# An antibody Fv against a DUF3168 domain-containing protein

An aspartate projects from a helix of the target, a DUF3168 domain-containing protein from Betaproteobacteria, in a site otherwise rich in small and nonpolar residues. All structures and binding effects here are computed, and none is measured.

Target: MSQREVVLAALKQALSGLCSGRVYRSRREQFPALPAIVIRPDADEDQGETLGYSDWNLTASIAIYATGETPDQAADSVLADVLGILKASPTLGLGSDVQVMPARRVDWAFENYDDAEVTLRIQIIYREL

Starting Fv: VH: EVQLQQSGAELVKAGASVKLSCPASGLSLAIGFLHWVKQRPEQGLEWIGRILPVRGSTKFDPKFQGKATITADTSSNTAYLQLSSLTSEDTAVYYCARAEGADLKYWGQGTTLTVSS VL: DIQMTQSSSSFSVSLGDRVTITCKATEDIFNSVAWYQQKPGSAPRLLISGASTLQTGVPSRFSGSGSGKDYTLSITSLQTEDVATYYCQQHFSELYTFGGGTKLEIK

Folding the sequences together gives this model.
């Protein structure tokens, strides 16, 4: 529908094989198993108009949930796969009007000693019309 | 159009090794999982393992650990399956398949391997 | 690891039949099931993902259902081109496994 939705769908599709397919676009309280990934938009900001075009900066979170005896390492393994995919496909298959930016932020959180959450925050520049 | 055009049939002596190739066109192998599946004559499908080519990370069914090695060359858009210490049990058709999500969406035509004594 | 059992290795069928192929997992797999069709001399073809989602280009006479450990593939009004071997496959575990296959044969 909107180009923003097209970009988010492409992001999910690019990651869709990870975690045995447990890649979601909505916050979830439970997962059938871990690891799992949740993708969320955080913000979308118009960068100013050009005649015939608008460039947007979409900020998104890729939350990785893992468990086990070394949940940090399990989460990091998934994070490495995510980063590898984004580096290899920064346009998400949508052509030159879409670019995942190289500047990234990773935040770590722990709910308990058996679980880890790692959030990768990314910026995607896309052009609309 | 997506195509996985596997290498041609192989006849190899027992005890040797073989390397089967799975060049792809119409999509990049780098960012998706590439799987290998074995099918012995008149038998079912057996999952061997898979690779994420951009990372080189692999997983194998325990039956194939030590038997199979999976690699990929992203610059040539080709995945490989190497089988070592071949026996008659390795005589089979070997398929490569490219996942879409967790499902094996795109399949090669298969490579027939015959192991002779 | 998770084993997938298809209860019948073959069925004798007639054109127009309703056919149901079953697959049972050794543990709950939360609809993480795909179904494949394989004709002699050809690679498998993905028919159903997520237990029930029909792939593009697959005829609507195919359907999938199930939950927990028990899953089915149904074909209504069997056609000649549906004569093949059908495999279920789980991807709930990172170690994929296939069922043994169910071959459809014309009576």
């Amino acid at each position: 529908m909107s180009q923003r939705e097209v970009v988010l769908a492409a992001l999910k599709q690019a990651l869709s094989g990870l975690c045995s397919g447990r890649v979601y676009r909505s916050r979830r309280e439970q997962f059938p198993a871990l690891p799992a990934i949740v993708i969320r938009p955080d913000a979308d900001e118009d960068q100013g108009e050009t005649l015939g075009y608008s460039d947007w900066n979409l900020t998104a979170s890729i939350a990785i949930y893992a468990t086990g005896e070394t949940p940090d390492q399990a989460a990091d393994s998934v994070l490495a796969d995510v980063l590898g995919i984004l580096k290899a496909s920064p346009t998400l298959g949508l052509g030159s009007d879409v670019q995942v930016m190289p500047a990234r932020r990773v935040d770590w959180a722990f709910e308990n000693y058996d679980d880890a959450e790692v959030t990768l925050r990314i910026q995607i520049i896309y052009r609309e019309l | 159009e997506v195509q996985l055009q596997q290498s041609g049939a192989e006849l190899v002596k027992a005890g040797a090794s073989v390397k089967l190739s799975c060049p792809a066109s119409g999509l990049s192998l780098a960012i998706g999982f590439l799987h290998w599946v074995k099918q012995r004559p008149e038998q079912g499908l057996e999952w061997i393992g898979r690779i994420l080519p951009v990372r080189g990370s692999t997983k194998f069914d325990p039956k194939f650990q030590g038997k199979a090695t999976i690699t990929a060359d992203t610059s040539s858009n080709t995945a490989y399956l190497q089988l070592s210490s071949l026996t008659s049990e390795d005589t089979a058709v070997y398929y490569c398949a490219r996942a879409e999500g967790a499902d094996l969406k795109y399949w090669g035509q298969g490579t027939t391997l015959t192991v002779s004594s | 690891d998770i084993q997938m059992t298809q209860s019948s290795s073959s069925f004798s069928v007639s054109l127009g039949d309703r056919v149901t192929i079953t697959c049972k997992a050794t543990e709950d797999i939360f609809n993480s099931v795909a179904w494949y069709q394989q004709k002699p001399g050809s690679a498998p073809r993905l028919l159903i993902s997520g237990a029930s989602t029909l792939q593009t280009g697959v005829p609507s006479r195919f359907s999938g259902s199930g939950s927990g450990k028990d899953y089915t593939l149904s074909i209504t009004s069997l056609q000649t081109e549906d004569v093949a071997t059908y495999y279920c496959q789980q991807h709930f575990s990172e170690l994929y496994t296939f069922g043994g296959g169910t071959k459809l044969e014309i009576k």

Numbering is sequential along each chain, with no antibody scheme applied. The aspartate, target D81, forms a salt bridge with heavy-chain R55, while heavy-chain L52, V54 and I31 lie along the same helical face. Heavy-chain F33 rests on the target's G17 and L18, and light-chain F30 and F92 meet its P32. Each round edits the current lead, initially this Fv.

## The helical face and neighbouring loops

In round 1, heavy-chain I31->Q + G101->Q is likely to be very detrimental to binding relative to the current lead. I31, in CDR-H1, lies against target I85, A88 and S89, and the backbone of G101, in CDR-H3, hydrogen-bonds to target S16. The variant has no reliable pose. Either long, polar glutamine might crowd its site.

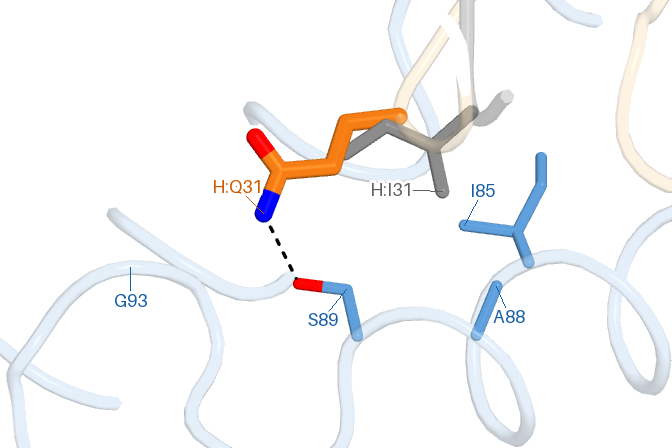
Heavy-chain I31->Q near target I85, A88 and S89, with the old side chain gray, the new one orange and target residues blue. These views use one predicted model apiece and draw its polar contacts as dashes; the discussion ignores those that don't recur across predictions.

The round 2 variant, heavy-chain S57->T + light-chain F30->Y, should bind more tightly than the current lead. Position 57, in CDR-H2, only grazes target D81 as either residue. Both rings at position 30, in CDR-L1, rest on target P32, a common aromatic-proline pairing. These unchanged contacts do not explain the gain. Both edits carry forward.

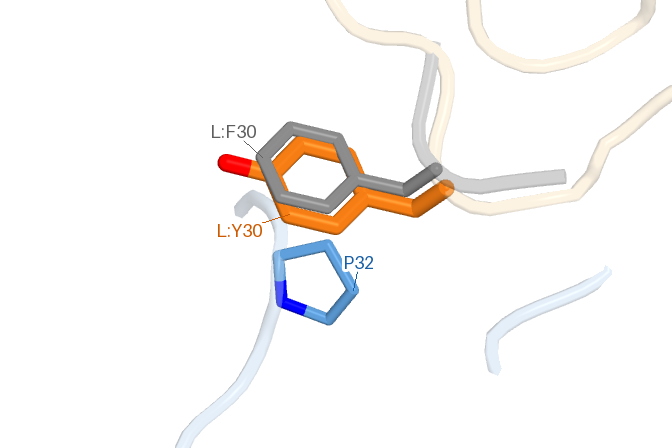
Light-chain F30->Y beside target P32.

In round 3, heavy-chain G101->D + light-chain Y30->F is predicted to decrease affinity sharply. In the current lead, G101 skims target Q13, S16 and G17, and Y30 covers target P32. The variant cannot be placed confidently. Since phenylalanine served in the starting design, suspicion falls on aspartate, which adds bulk and charge close to the target.

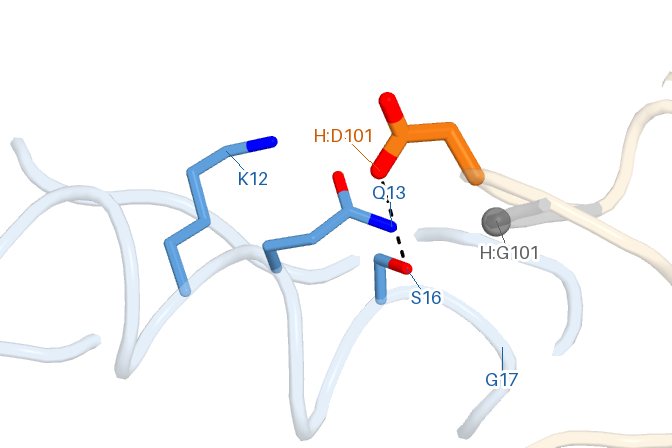
Heavy-chain G101->D near target K12, Q13, S16 and G17.

## Around target D81 and the loop at S20

Relative to the current lead, round 4's heavy-chain R55->E + light-chain Y30->L makes the Fv a much poorer predicted binder. R55, in CDR-H2, lies against target A80 and pairs with D81, where glutamate would set like charges together. Leucine also removes the ring over target P32. No dependable pose emerges, and either loss could contribute.

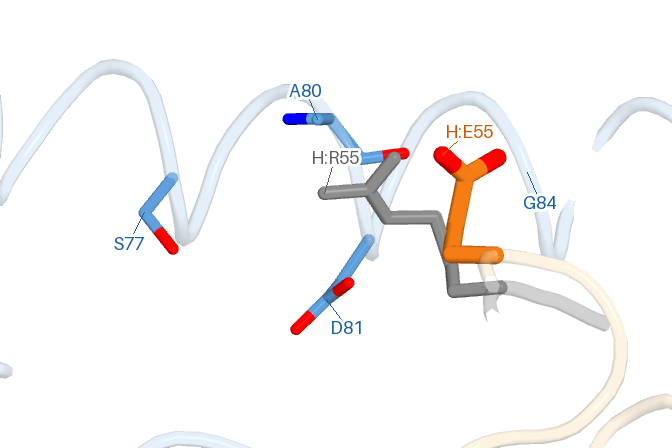
Heavy-chain R55->E near target A80, D81 and G84.

For heavy-chain F33->W + L52->R, in round 5, the model indicates severely impaired binding. F33 sits on target G17 and L18, and L52 against target D81, but the variant finds no convincing placement. Tryptophan may be too broad, or arginine may be hard to accommodate near heavy-chain R55, despite the acid nearby.

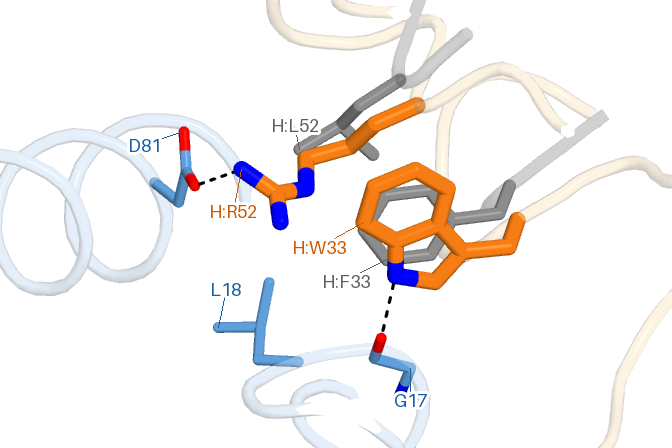
Heavy-chain F33->W + L52->R near target G17, L18 and D81.

In round 6, light-chain S93->H is likely to be neutral for binding. Serine and histidine alike only brush target S20, suggesting that this CDR-L3 position has room to spare but little to grip. The current lead stays.

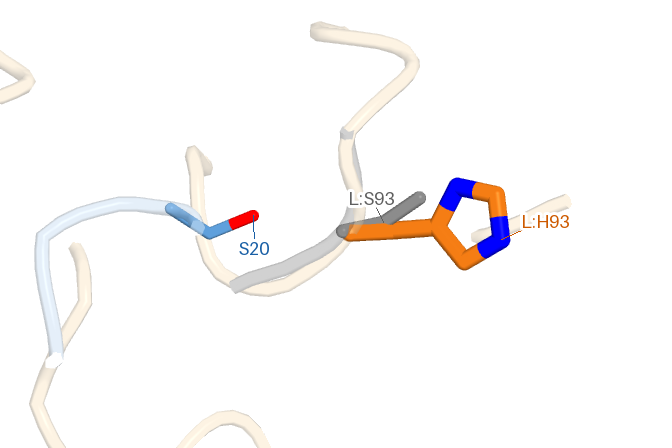
Light-chain S93->H beside target S20.

The round 7 variant, heavy-chain R55->V + light-chain Y30->M, should bind far less tightly than the current lead. Short, uncharged valine loses the salt bridge and scarcely reaches target A80, D81 and G84. Methionine still contacts target P32, and heavy-chain L52 gains contact with target I85. The missing charge pair is the likelier cause, though it is not tested alone.

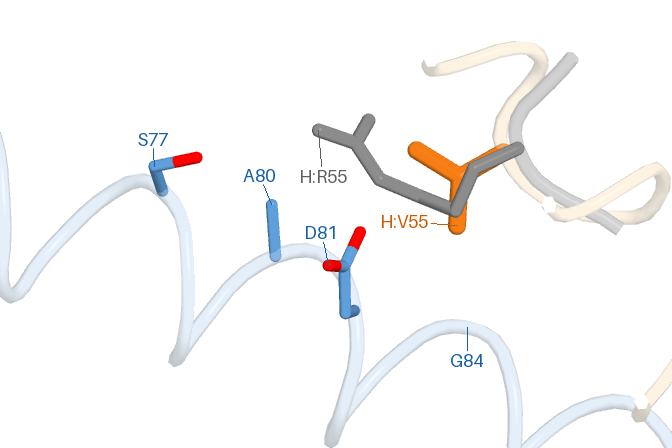
Heavy-chain R55->V near target A80, D81 and G84.

## The flanks of the site and CDR-H3

In round 8, heavy-chain I31->T increases predicted affinity. Threonine keeps isoleucine's contacts with target I85 and A88 but gives up S89. It is similarly branched, yet shorter and more polar, so it may sit more easily at the helix's end. This edit joins the current lead.

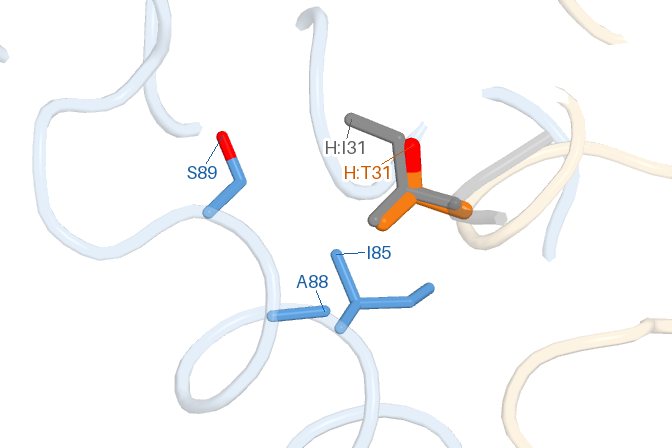
Heavy-chain I31->T near target I85, A88 and S89.

Relative to the current lead, round 9's light-chain Y30->F gives an equivalent predicted binder. Either ring covers target P32, so the hydroxyl appears dispensable. This points toward heavy-chain G101->D as round 3's problem and hints that heavy-chain S57->T helped in round 2. Tyrosine stays.

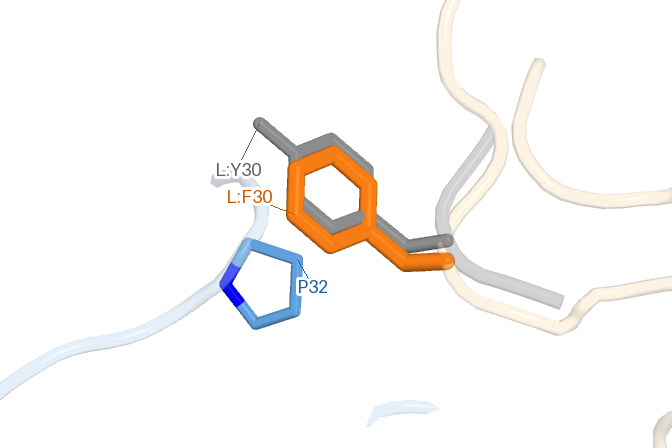
Light-chain Y30->F beside target P32.

For heavy-chain T57->S + A99->T, in round 10, the model indicates impaired binding. Position 57 remains at the fringe of target D81, and position 99, in CDR-H3, makes no lasting target contact before or after. The contacts offer no explanation, though either edit might alter loop shape.

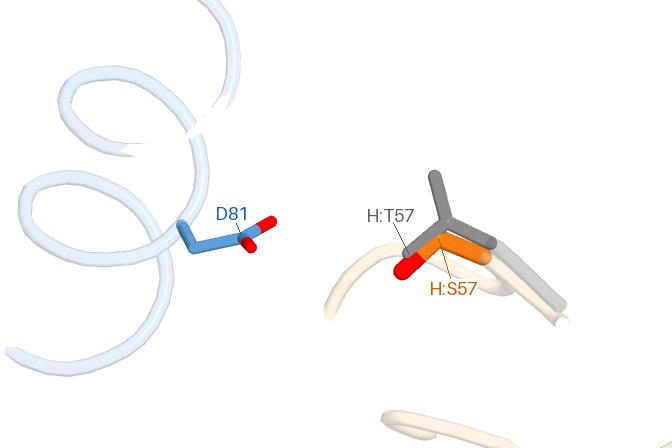
Heavy-chain T57->S beside target D81.

In round 11, heavy-chain G32->H + A102->V is likely to benefit binding. Position 32, in CDR-H1, has no persistent target contact as either residue. A102 only skirts target S16, G17, S20 and G21, whereas valine settles against G17 and S20. Heavy-chain E100 also gains a hydrogen bond to target Q13. Valine plausibly fills space over these small residues, although histidine may contribute indirectly. Both edits enter the current lead.

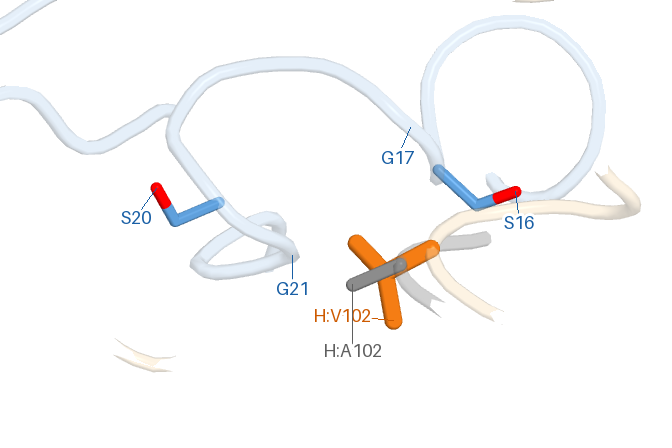
Heavy-chain A102->V near target S16, G17, S20 and G21.

The round 12 variant, heavy-chain F33->T + G101->A, should bind much less tightly than the current lead. Threonine removes the ring covering target G17 and L18, while alanine adds a methyl group where glycine skims target Q13, S16 and G17. The pose becomes uncertain. Position 101 may have no room for a side chain, but losing the ring could suffice.

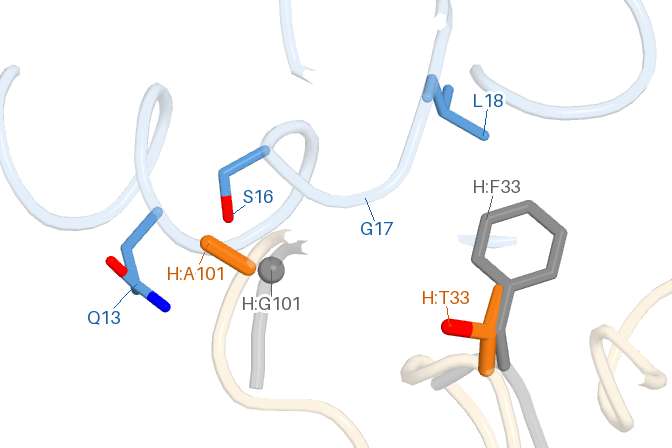
Heavy-chain F33->T + G101->A near target Q13, S16, G17 and L18.

In round 13, heavy-chain L52->K + E100->K is predicted to decrease affinity greatly. L52's contact with target D81 and E100's hydrogen bond to target Q13 vanish as the Fv takes a different pose. K52 now meets target E29, and K100 grazes target T67, G68, D114 and D115. The added positive charge may favor other acidic patches over the original site.

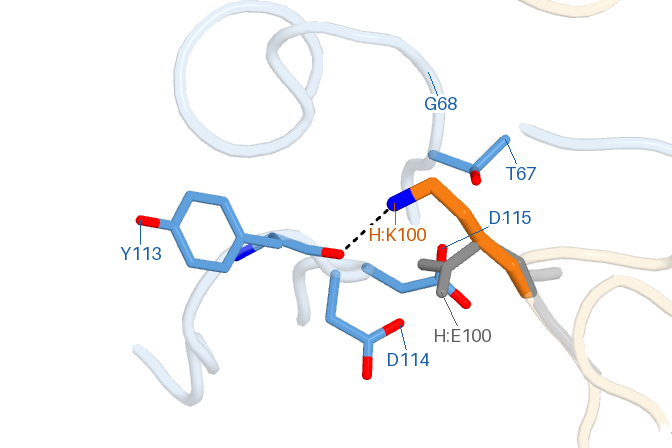
Heavy-chain E100->K near target T67, G68, D114 and D115, with the old binder laid onto the new pose.

## The helix contacts and CDR-L3

Relative to the current lead, round 14's heavy-chain T31->M + R55->Y makes the Fv a far poorer predicted binder. Methionine lengthens the side chain facing target I85 and A88, and tyrosine cannot reproduce arginine's salt bridge with target D81. No trustworthy pose remains, so crowding and the lost charge are both only possibilities.

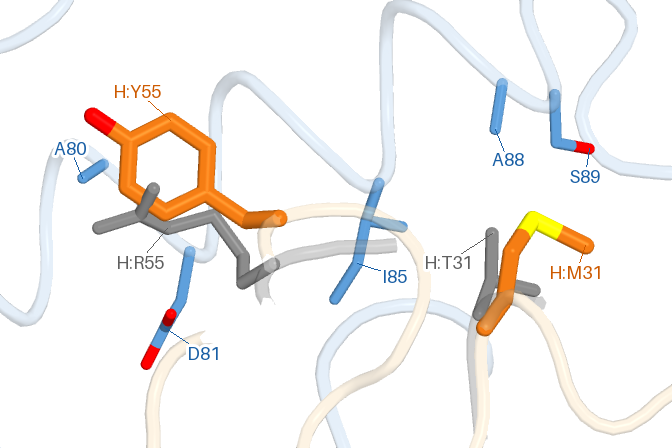
Heavy-chain T31->M + R55->Y near target A80, D81, I85, A88 and S89.

For heavy-chain T31->I + light-chain F92->I, in round 15, the model indicates strongly impaired binding. I31 touches target I85 and S89 instead of I85 and A88. Light-chain I92 keeps the backbone hydrogen bond to target R22 and adds one to S20, as does light-chain E94, but the ring's contacts with target P32 and A33 disappear. Heavy-chain V102 also leaves target G17. Undoing round 8 and losing the ring probably both matter.

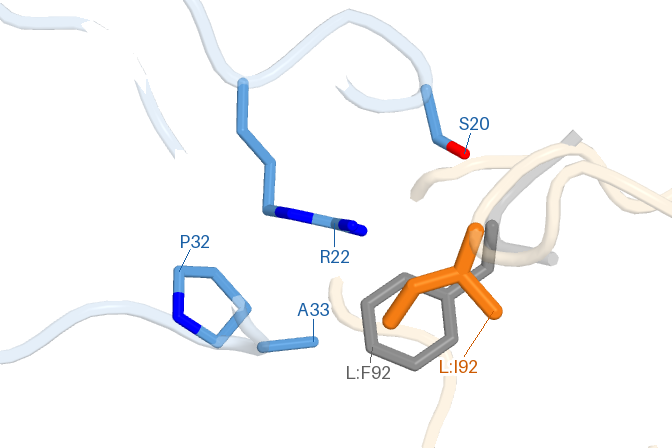
Light-chain F92->I near target S20, R22, P32 and A33.

In round 16, heavy-chain V54->L alone is likely to be very detrimental to binding. Both side chains rest on target G84, but with leucine, heavy-chain T31 loses target A88. Glycine lets a partner approach a helix closely, and the longer leucine may prop the Fv away.

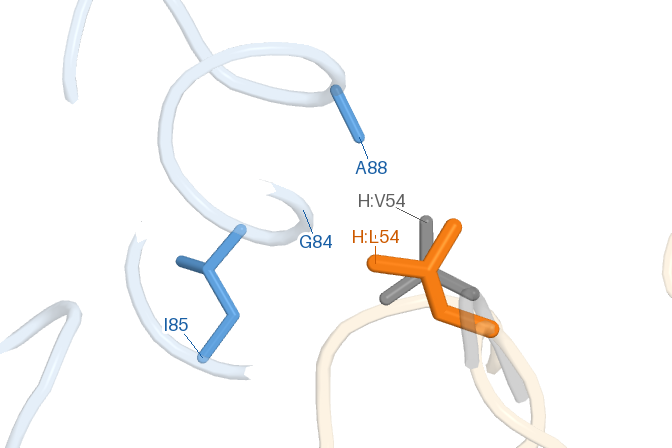
Heavy-chain V54->L near target G84, I85 and A88.

The round 17 variant, heavy-chain E100->L + light-chain F92->E, should bind far less tightly than the current lead. Leucine loses the hydrogen bond to target Q13 and hardly reaches it. Light-chain E92 makes a salt bridge with target R22 and backbone hydrogen bonds to S20 and R22, but abandons P32 and A33. The new polar contacts apparently cannot offset the combined losses.

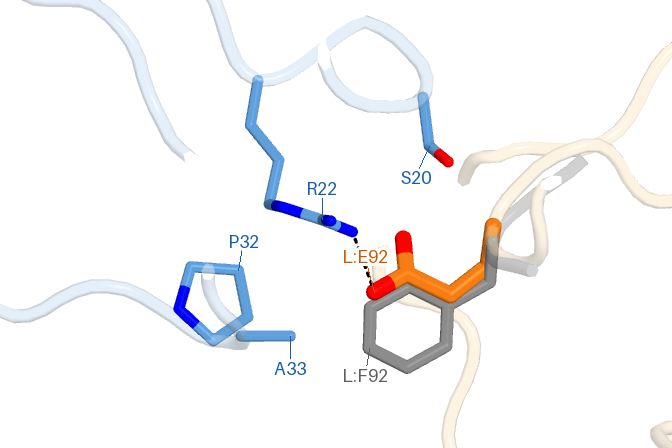
Light-chain F92->E near target S20, R22, P32 and A33.

## What the target wants from a binder

The best design comes from round 11, carrying heavy-chain I31->T + G32->H + S57->T + A102->V and light-chain F30->Y. It is predicted to bind far better than the start, with a confidently modelled interface.

Final Fv: VH: EVQLQQSGAELVKAGASVKLSCPASGLSLATHFLHWVKQRPEQGLEWIGRILPVRGTTKFDPKFQGKATITADTSSNTAYLQLSSLTSEDTAVYYCARAEGVDLKYWGQGTTLTVSS VL: DIQMTQSSSSFSVSLGDRVTITCKATEDIYNSVAWYQQKPGSAPRLLISGASTLQTGVPSRFSGSGSGKDYTLSITSLQTEDVATYYCQQHFSELYTFGGGTKLEIK

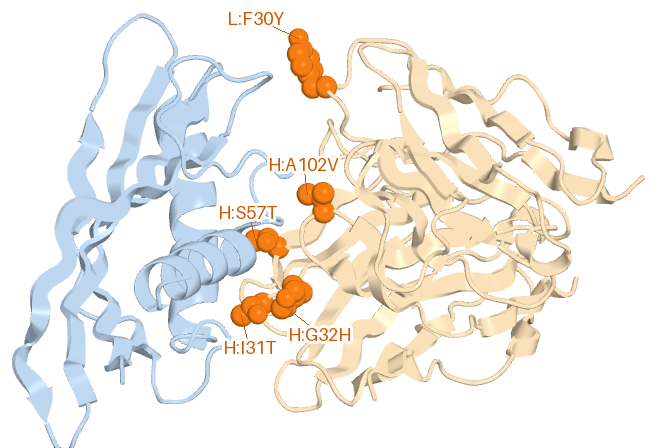
The whole final complex, with the target pale blue, the binder pale orange and side chains that differ from the start as orange spheres.

Along the helical face, the predictions favor heavy-chain R55 paired with target D81, nonpolar heavy-chain L52 beside it, and short, branched heavy-chain V54 and T31 over target G84, I85 and A88. Around target Q13 to S20, they favor heavy-chain F33 for its ring, E100 for a hydrogen bond, G101 for minimal bulk and V102 for compact packing. Target P32 suits aromatic cover from light-chain F92 and either tyrosine or phenylalanine at light-chain position 30.

The predictions discourage lengthening heavy-chain 31 or 54, replacing heavy-chain R55 or G101, adding positive charge at heavy-chain 52 or 100, and trading the light-chain F92 ring for polar contacts. Apart from heavy-chain V54->L, these warnings come from paired edits, so each position's share remains uncertain.